# Mutating a nanobody against an isomerase

Target isomerase: MPLITVDYTDRLAGTFDRRGFGLALNRLAVKLLDAKPAGCKTRFRRTEEAVVGADTETFALVAVKVEIFPGRSAEAKAALGEAVLAALPGYLGGEAGPVQATVQVEEFDHRAYRSAVLGG

Starting nanobody: ELQLVESGGGLVQAGGSLTVSCAASGFTVGVNNVGWSRQAPGKERELVAAINLFDEIKYADTVKGRFTISRDNAKNTLYLQMNSLKPEDTAMYYCAKIGLIEKQRYAYWGQGTQVTVSG

Predicted complex (target, then binder):
Amino acid sequence: MPLITVDYTDRLAGTFDRRGFGLALNRLAVKLLDAKPAGCKTRFRRTEEAVVGADTETFALVAVKVEIFPGRSAEAKAALGEAVLAALPGYLGGEAGPVQATVQVEEFDHRAYRSAVLGG
Amino acid sequence: ELQLVESGGGLVQAGGSLTVSCAASGFTVGVNNVGWSRQAPGKERELVAAINLFDEIKYADTVKGRFTISRDNAKNTLYLQMNSLKPEDTAMYYCAKIGLIEKQRYAYWGQGTQVTVSG
């Protein structure tokens, strides 16, 4: 059941189609990890500043973290990372400027995981 | 070190069939936008067929119903099956990794393979 977090630099906020990207991420998790559609959860966090090495102005950053249960192969996790990077440009908008993007796929202990729908 | 190596081109009679293939290295065909473009002498390059990372396929109107794009993820290879070939299909055919299919923005493409259809 993937939990996906997307951190993105503030200057992207006007052009980054986050809803579209989140739908694409959930579709990729279904396709590449055989995740259940209703179990895919993506959220976005806006970050204020980006520093890359000594550079404080050139790049925005997009960092995608995918948290999953154990049991997927290294090949499946690598394929997801490649697919996420291939999908991202279509959602950034025409004037995003240079973006450095990372994708990280992590496993966590399913026996310590609980979820519920609260309210109605 | 991306490489795209097209093969399978040749001379074929009008009405005939031909399959071209593209061996890819440096990226995974099955999780990228990939496709075929072609360029006839004196013409601009046109997108012929594309398959996106969700397995959705797009064909140019001029080839729809005659050409079939497919990929073999185990071999990391892209194919174009061309049936009912016409002299107008004569062109250099290029395999491509595509950045944005709707904008025909190519990230990389190969050297091409020549398809010649004689009437």

The site lay on target helices spanning roughly A24 to L32 and E75 to Y91. It combined a nonpolar patch of leucines and alanines with basic R27 and K31 and acidic E75 and E82. The nanobody met it mainly through its loops CDR1, CDR2 and CDR3. Numbering is sequential along each chain and follows no antibody scheme, and all mutations were in the binder. Every structure was predicted and every effect came from comparing modelled interfaces, so nothing here was measured. Each mutant was made from the best design so far, called the working design, and compared with it.

1. F27N replaced a CDR1 phenylalanine that only grazed target E82. The predicted effect was much weaker binding, and the mutation was dropped. The mutant could not be placed reliably on the target. So slight a contact does not explain the loss, but the ring may have supported the loop's shape.

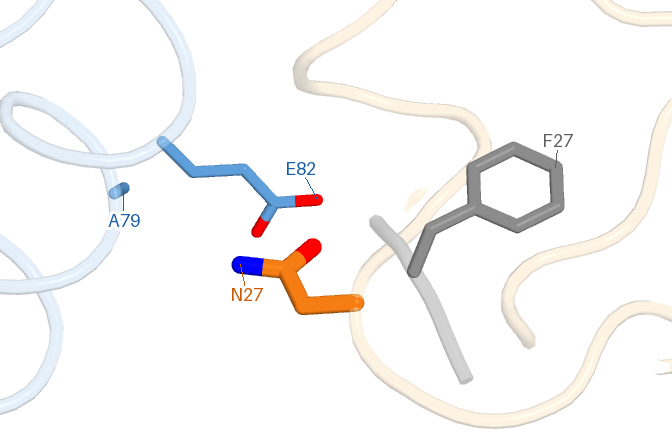
F27N overlaid on the earlier pose near target A79 and E82, with the old side chain gray, the new one orange and target residues blue. In every panel, a dashed line is a polar contact in that particular model; some don't hold up in repeat predictions, and the text doesn't count them.

2. G30A added a methyl group to a CDR1 glycine at the fringe of target K31. In simulations of the complex, the mutant bound about as favorably as the working design, which stayed unchanged. Alanine also just brushed K31, so the methyl apparently found little to gain or disturb.

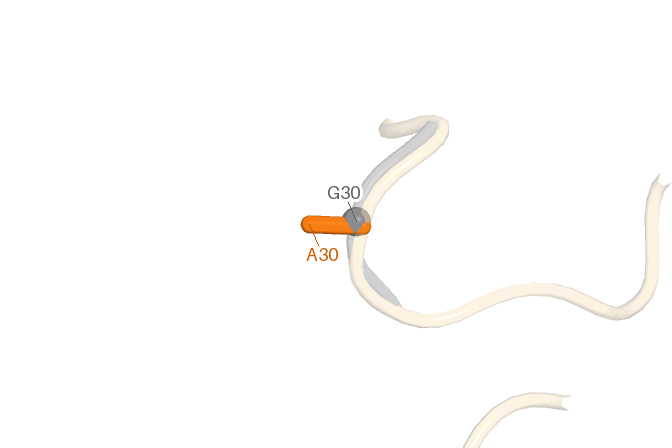
G30A, with no target residue near enough to be drawn.

3. E56I put a branched hydrocarbon in place of the CDR2 glutamate that formed a salt bridge with target R27. Under E56I, predicted affinity fell sharply, and glutamate stayed. No dependable binding arrangement emerged. Isoleucine cannot pair with arginine's positive charge, which suggested that the bridge mattered.

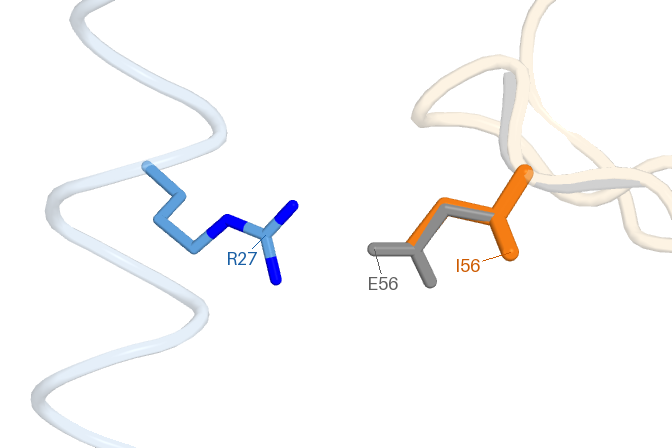
E56I overlaid on the earlier pose beside target R27.

4. F54Q changed the CDR2 phenylalanine lying against target A24, R27 and L28. The expected result was far weaker binding, and the mutant was set aside. Its position on the target was uncertain. A polar amide was probably a poor substitute for a ring that could cover alanine, leucine and the hydrocarbon stem of arginine.

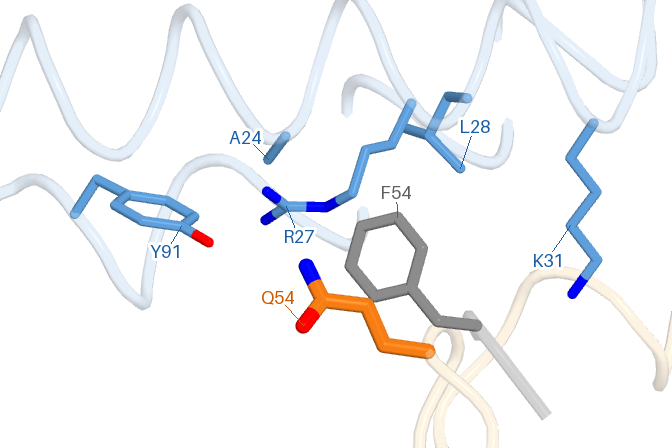
F54Q with target A24, R27, L28, K31 and Y91.

5. T28R lengthened a CDR1 residue that hydrogen-bonded to target E82 through both backbone and side chain. The modelled mutant bound more favorably and became the working design. Arginine kept the backbone bond, formed salt bridges with target E75 and E82, and lay along A78, A79 and E82. It seemed to suit this helix because its stem could cover the alanines while its charged tip reached the acids.

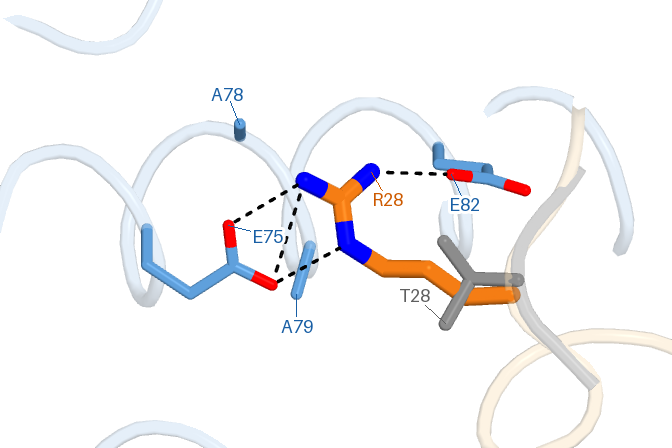
T28R with target E75, A78, A79 and E82.

6. R28Q+V31S removed the charge that paired with target E75 and E82 and replaced a CDR1 valine nestled against target L32, E82 and A83. Computed affinity dropped steeply, so neither mutation was kept. The prediction gave no trustworthy placement. Losing the salt bridges, losing valine's nonpolar bulk, or both could have been responsible.

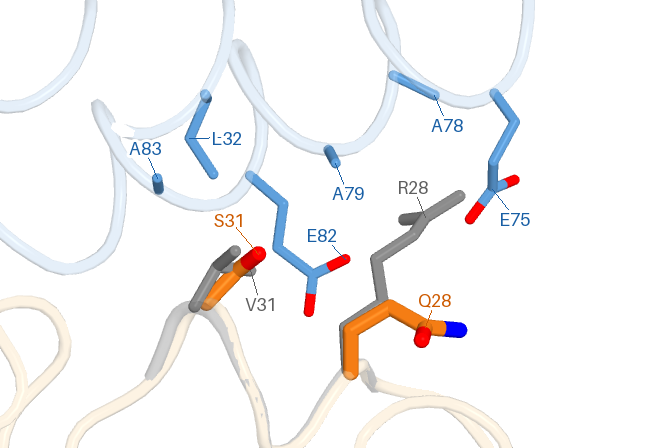
R28Q+V31S overlaid on the earlier pose, with target L32, E75, A78, A79, E82 and A83.

7. R28T+L100N returned the salt-bridging arginine to threonine and changed a CDR3 leucine that by then only skimmed target P89 and G90. The predicted effect was weaker binding, and the working design stood. Threonine hydrogen-bonded to target E82 as before, while asparagine remained as peripheral as leucine. Undoing T28R could account for the loss, although L100N was not tested alone.

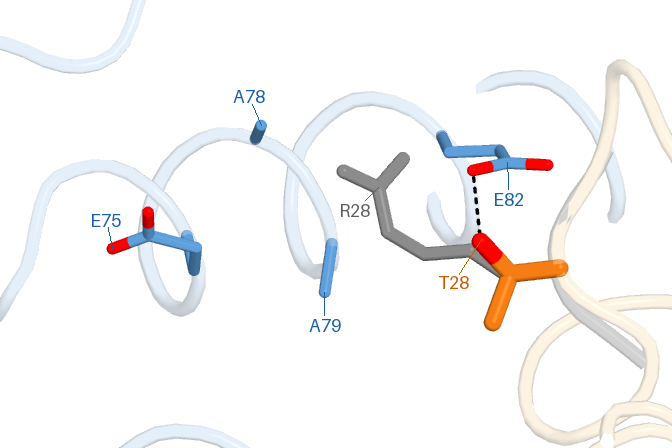
R28T with target E75, A78, A79 and E82.

8. F27E introduced an acid where the binder's phenylalanine lightly touched target E82. In simulation this mutant bound far less favorably, and it was discarded. Its contacts could not be assigned with confidence. Repulsion from E82 was possible, but neutral asparagine had also fared badly, making loss of the ring the simpler inference.

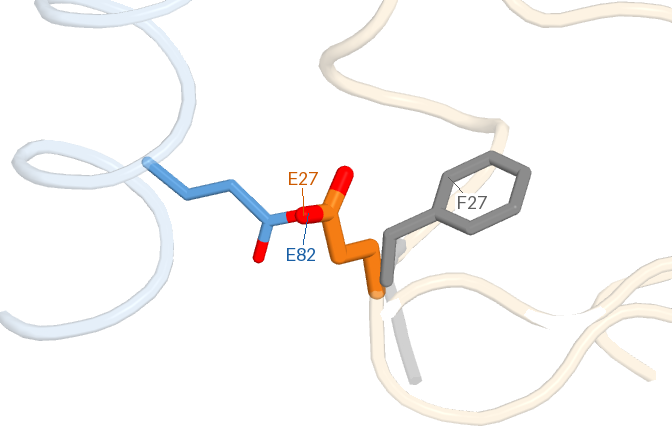
F27E beside target E82.

9. R28L exchanged the arginine spanning target E75, A78, A79 and E82 for a nonpolar side chain. Predicted affinity went far down, and arginine was retained. Leucine kept the backbone bond to target E82 and rested against A79 and E82, but made no salt bridge. Nonpolar contact alone seemed insufficient beside these acids, where both arginine and threonine had offered a polar partner.

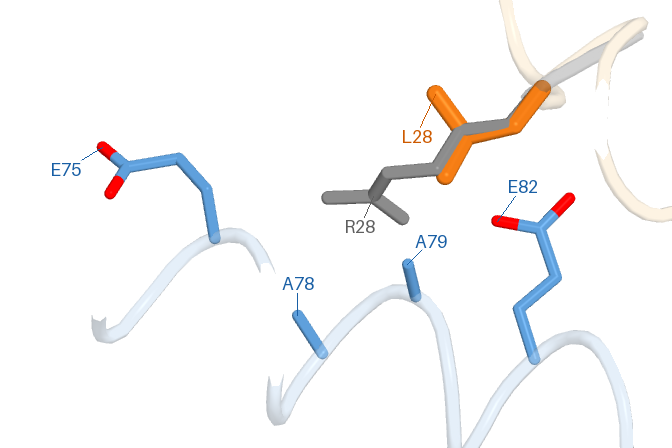
R28L with target E75, A78, A79 and E82.

10. L53E placed a charge at a CDR2 leucine that sat against target L28, A86 and A87 and made a backbone hydrogen bond with K31. Binding was expected to become much weaker, so leucine stayed. The backbone bond survived, but the nonpolar contacts vanished, while binder K103 gained a contact with target G93. A carboxylate is costly to strip of water, and this greasy patch probably offered nothing in return.

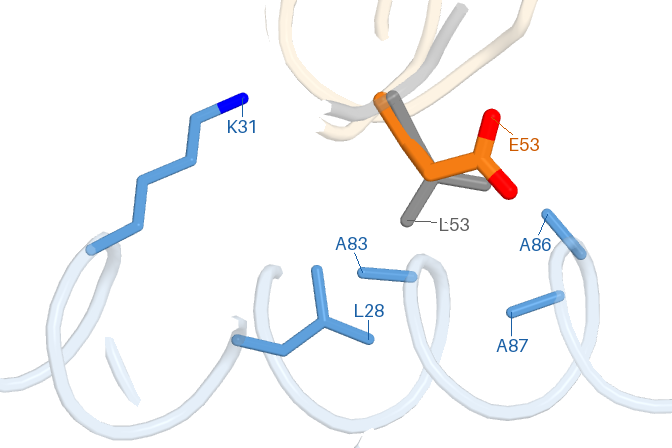
L53E with target L28, K31, A83, A86 and A87.

11. F54M swapped the ring covering target A24, R27 and L28 for a flexible nonpolar chain. In the modelled complex the mutant bound less favorably, and it was not adopted. Methionine reached the same residues, so the contacts alone did not explain the loss. A flat, rigid ring may have fitted more closely, while methionine's nonpolar character may have made it less damaging than glutamine.

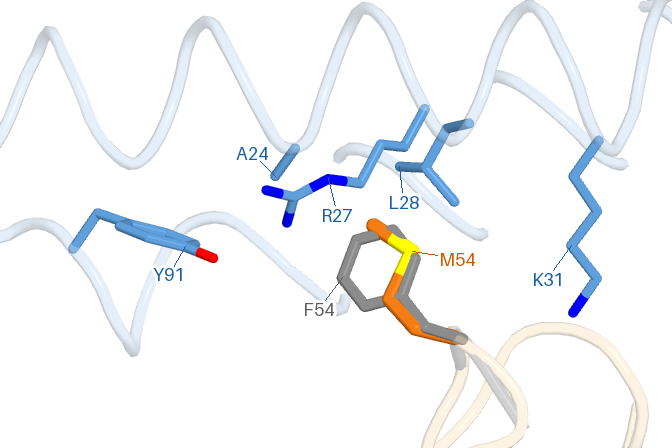
F54M with target A24, R27, L28, K31 and Y91.

12. G30T+F54L altered the same ring along with the binder glycine, which now made a backbone hydrogen bond with target K31. Computed affinity went down, and both mutations were left behind. Threonine preserved that bond, while leucine touched target R27 and L28 but missed A24. This fitted a preference for the larger ring, though a contribution from G30T could not be excluded.

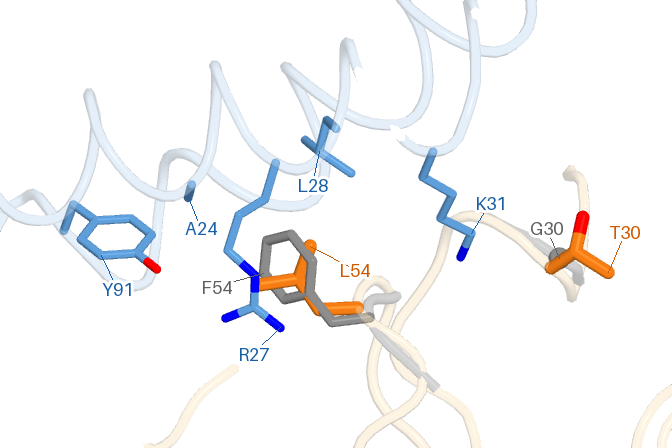
G30T+F54L with target A24, R27, L28, K31 and Y91.

13. E56Y+L100I replaced the glutamate paired with target R27 and the leucine at the edge of target P89 and G90. The computed result was much weaker binding, and the pair was rejected. Tyrosine scarcely reached R27, whereas isoleucine settled against P89. Read alongside E56I, the missing salt bridge was the more plausible cause, although this mutant did not separate the mutations.

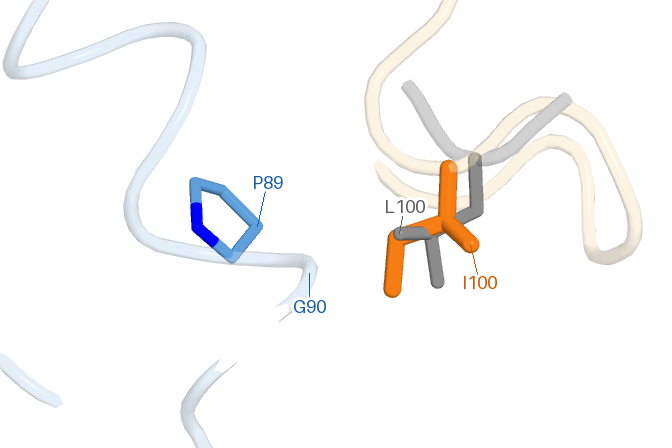
L100I with target P89 and G90.

14. V31R put a long, charged side chain where valine fitted against target L32, E82 and A83. The simulated mutant bound far less favorably, so valine remained. No convincing pose was found. Despite the nearby acid, the space was probably too tight and nonpolar for arginine.

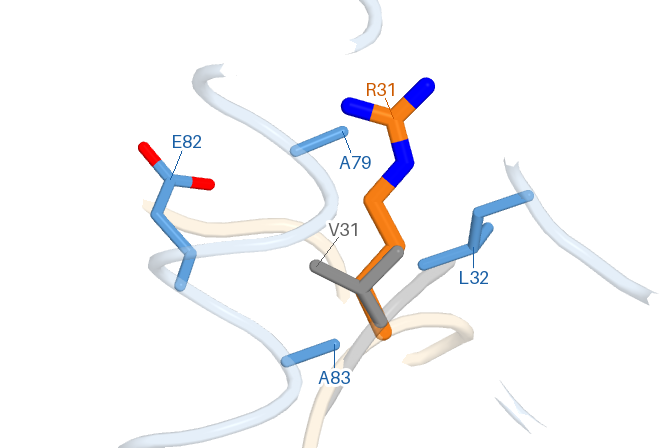
V31R with target L32, A79, E82 and A83.

15. G30Y+L53V enlarged the glycine bonded through its backbone to target K31 and shortened the leucine on target L28, A86 and A87. Predicted affinity rose, and both mutations entered the working design. Each position kept its backbone bond with K31. Tyrosine added contact with target L32, and valine met L28, A83 and A87. Extra coverage or a snugger fit on the alanines may have helped, but neither mutation was tested alone.

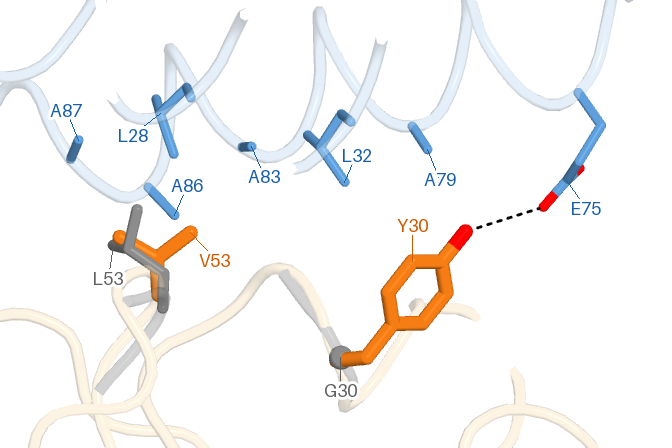
G30Y+L53V with target L28, L32, E75, A79, A83, A86 and A87.

16. G99E gave a side chain to a CDR3 glycine that hardly touched target P89. The expected effect was stronger binding, and the mutation was carried forward. Glutamate leaned against P89, and binder F54 gained contact with target A87. No new salt bridge appeared, so the benefit may have come from added packing or a small shift in how the nanobody sat.

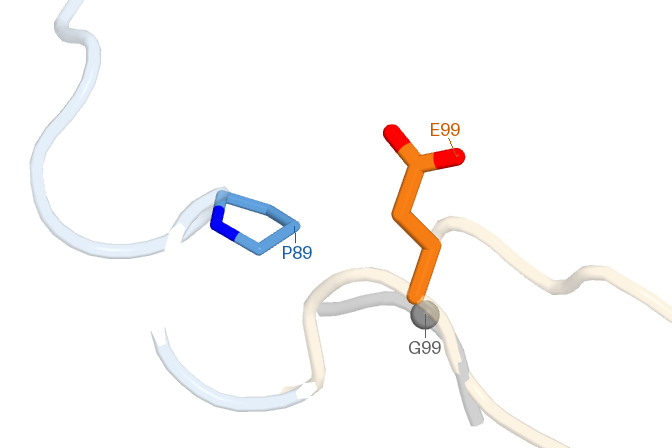
G99E beside target P89.

17. N33D turned a CDR1 amide, hydrogen-bonded to the backbone of target A86, into an acid. In simulation the mutant bound far less favorably, and asparagine was kept. Aspartate held no consistent target contact. Binder V53 also lost target A83 and A87, and binder F54 lost A87. Aspartate's side chain cannot donate a hydrogen bond to a backbone carbonyl, and its charge may have pushed the neighboring surfaces apart.

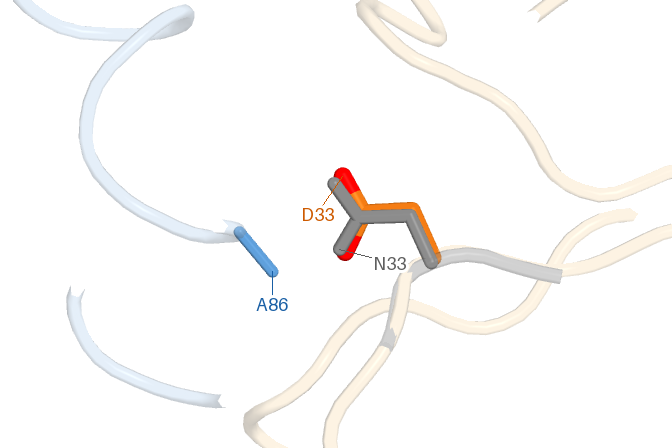
N33D beside target A86.

18. Y30G+N33H removed the tyrosine, whose only clear contact by then was its backbone bond with target K31, and replaced the asparagine bonded to target A86. Predicted affinity held about steady, leaving the working design unchanged. Glycine and histidine preserved those respective bonds. Binder L100 gained contact with target P89, while binder F54 lost target A87. Histidine plausibly stood in as a donor and the tyrosine ring may have mattered little, though opposing effects could have cancelled.

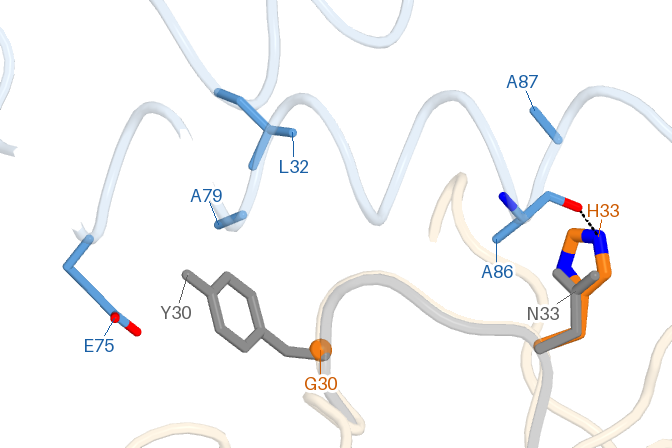
Y30G+N33H with target L32, E75, A79, A86 and A87.

The best design overall was mutant 16, carrying T28R+G30Y+L53V+G99E. It was predicted to bind far more favorably than the starting nanobody, and its interface was modelled with confidence.

Final nanobody: ELQLVESGGGLVQAGGSLTVSCAASGFRVYVNNVGWSRQAPGKERELVAAINVFDEIKYADTVKGRFTISRDNAKNTLYLQMNSLKPEDTAMYYCAKIELIEKQRYAYWGQGTQVTVSG

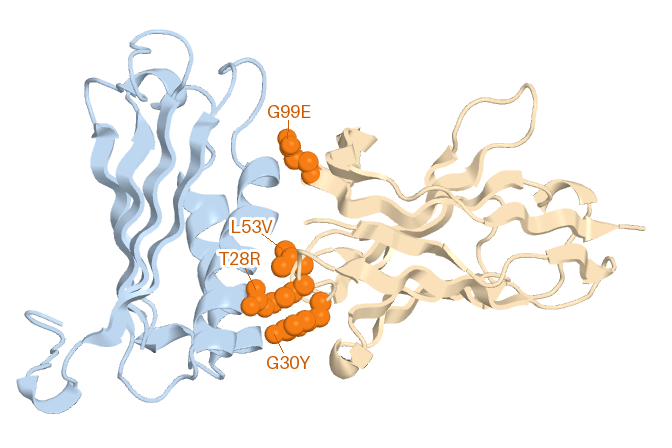
The final complex, with the target pale blue, the binder pale orange and side chains that differ from the start as orange spheres.

The predictions favored an interface carried mainly by CDR1 and CDR2, with nonpolar contacts flanked by matching charges. Binder position 28 did best as arginine, reaching target E75 and E82, and position 56 as glutamate, facing target R27. Compact nonpolar side chains suited binder positions 31 and 53, against the target patch of L28, L32, A83, A86 and A87. At binder position 54, phenylalanine was the best residue tried for covering target A24, R27 and L28.

Binder position 33 appeared to need a hydrogen-bond donor for the backbone of target A86, and glutamate was favored over glycine at binder position 99, beside target P89. Binder position 30 seemed tolerant, acting mostly through its backbone. Binder N32 and D55 paired with target E82 and K31, respectively, and binder R71 sat near the like charge of K31, but none of these was varied.

The predictions argued against acids at binder positions 33 and 53, arginine at 31, leucine at 28, a polar residue at 54 and loss of the acid at 56. They also favored keeping binder F27, whose polar replacements were costly even though it hardly met the target.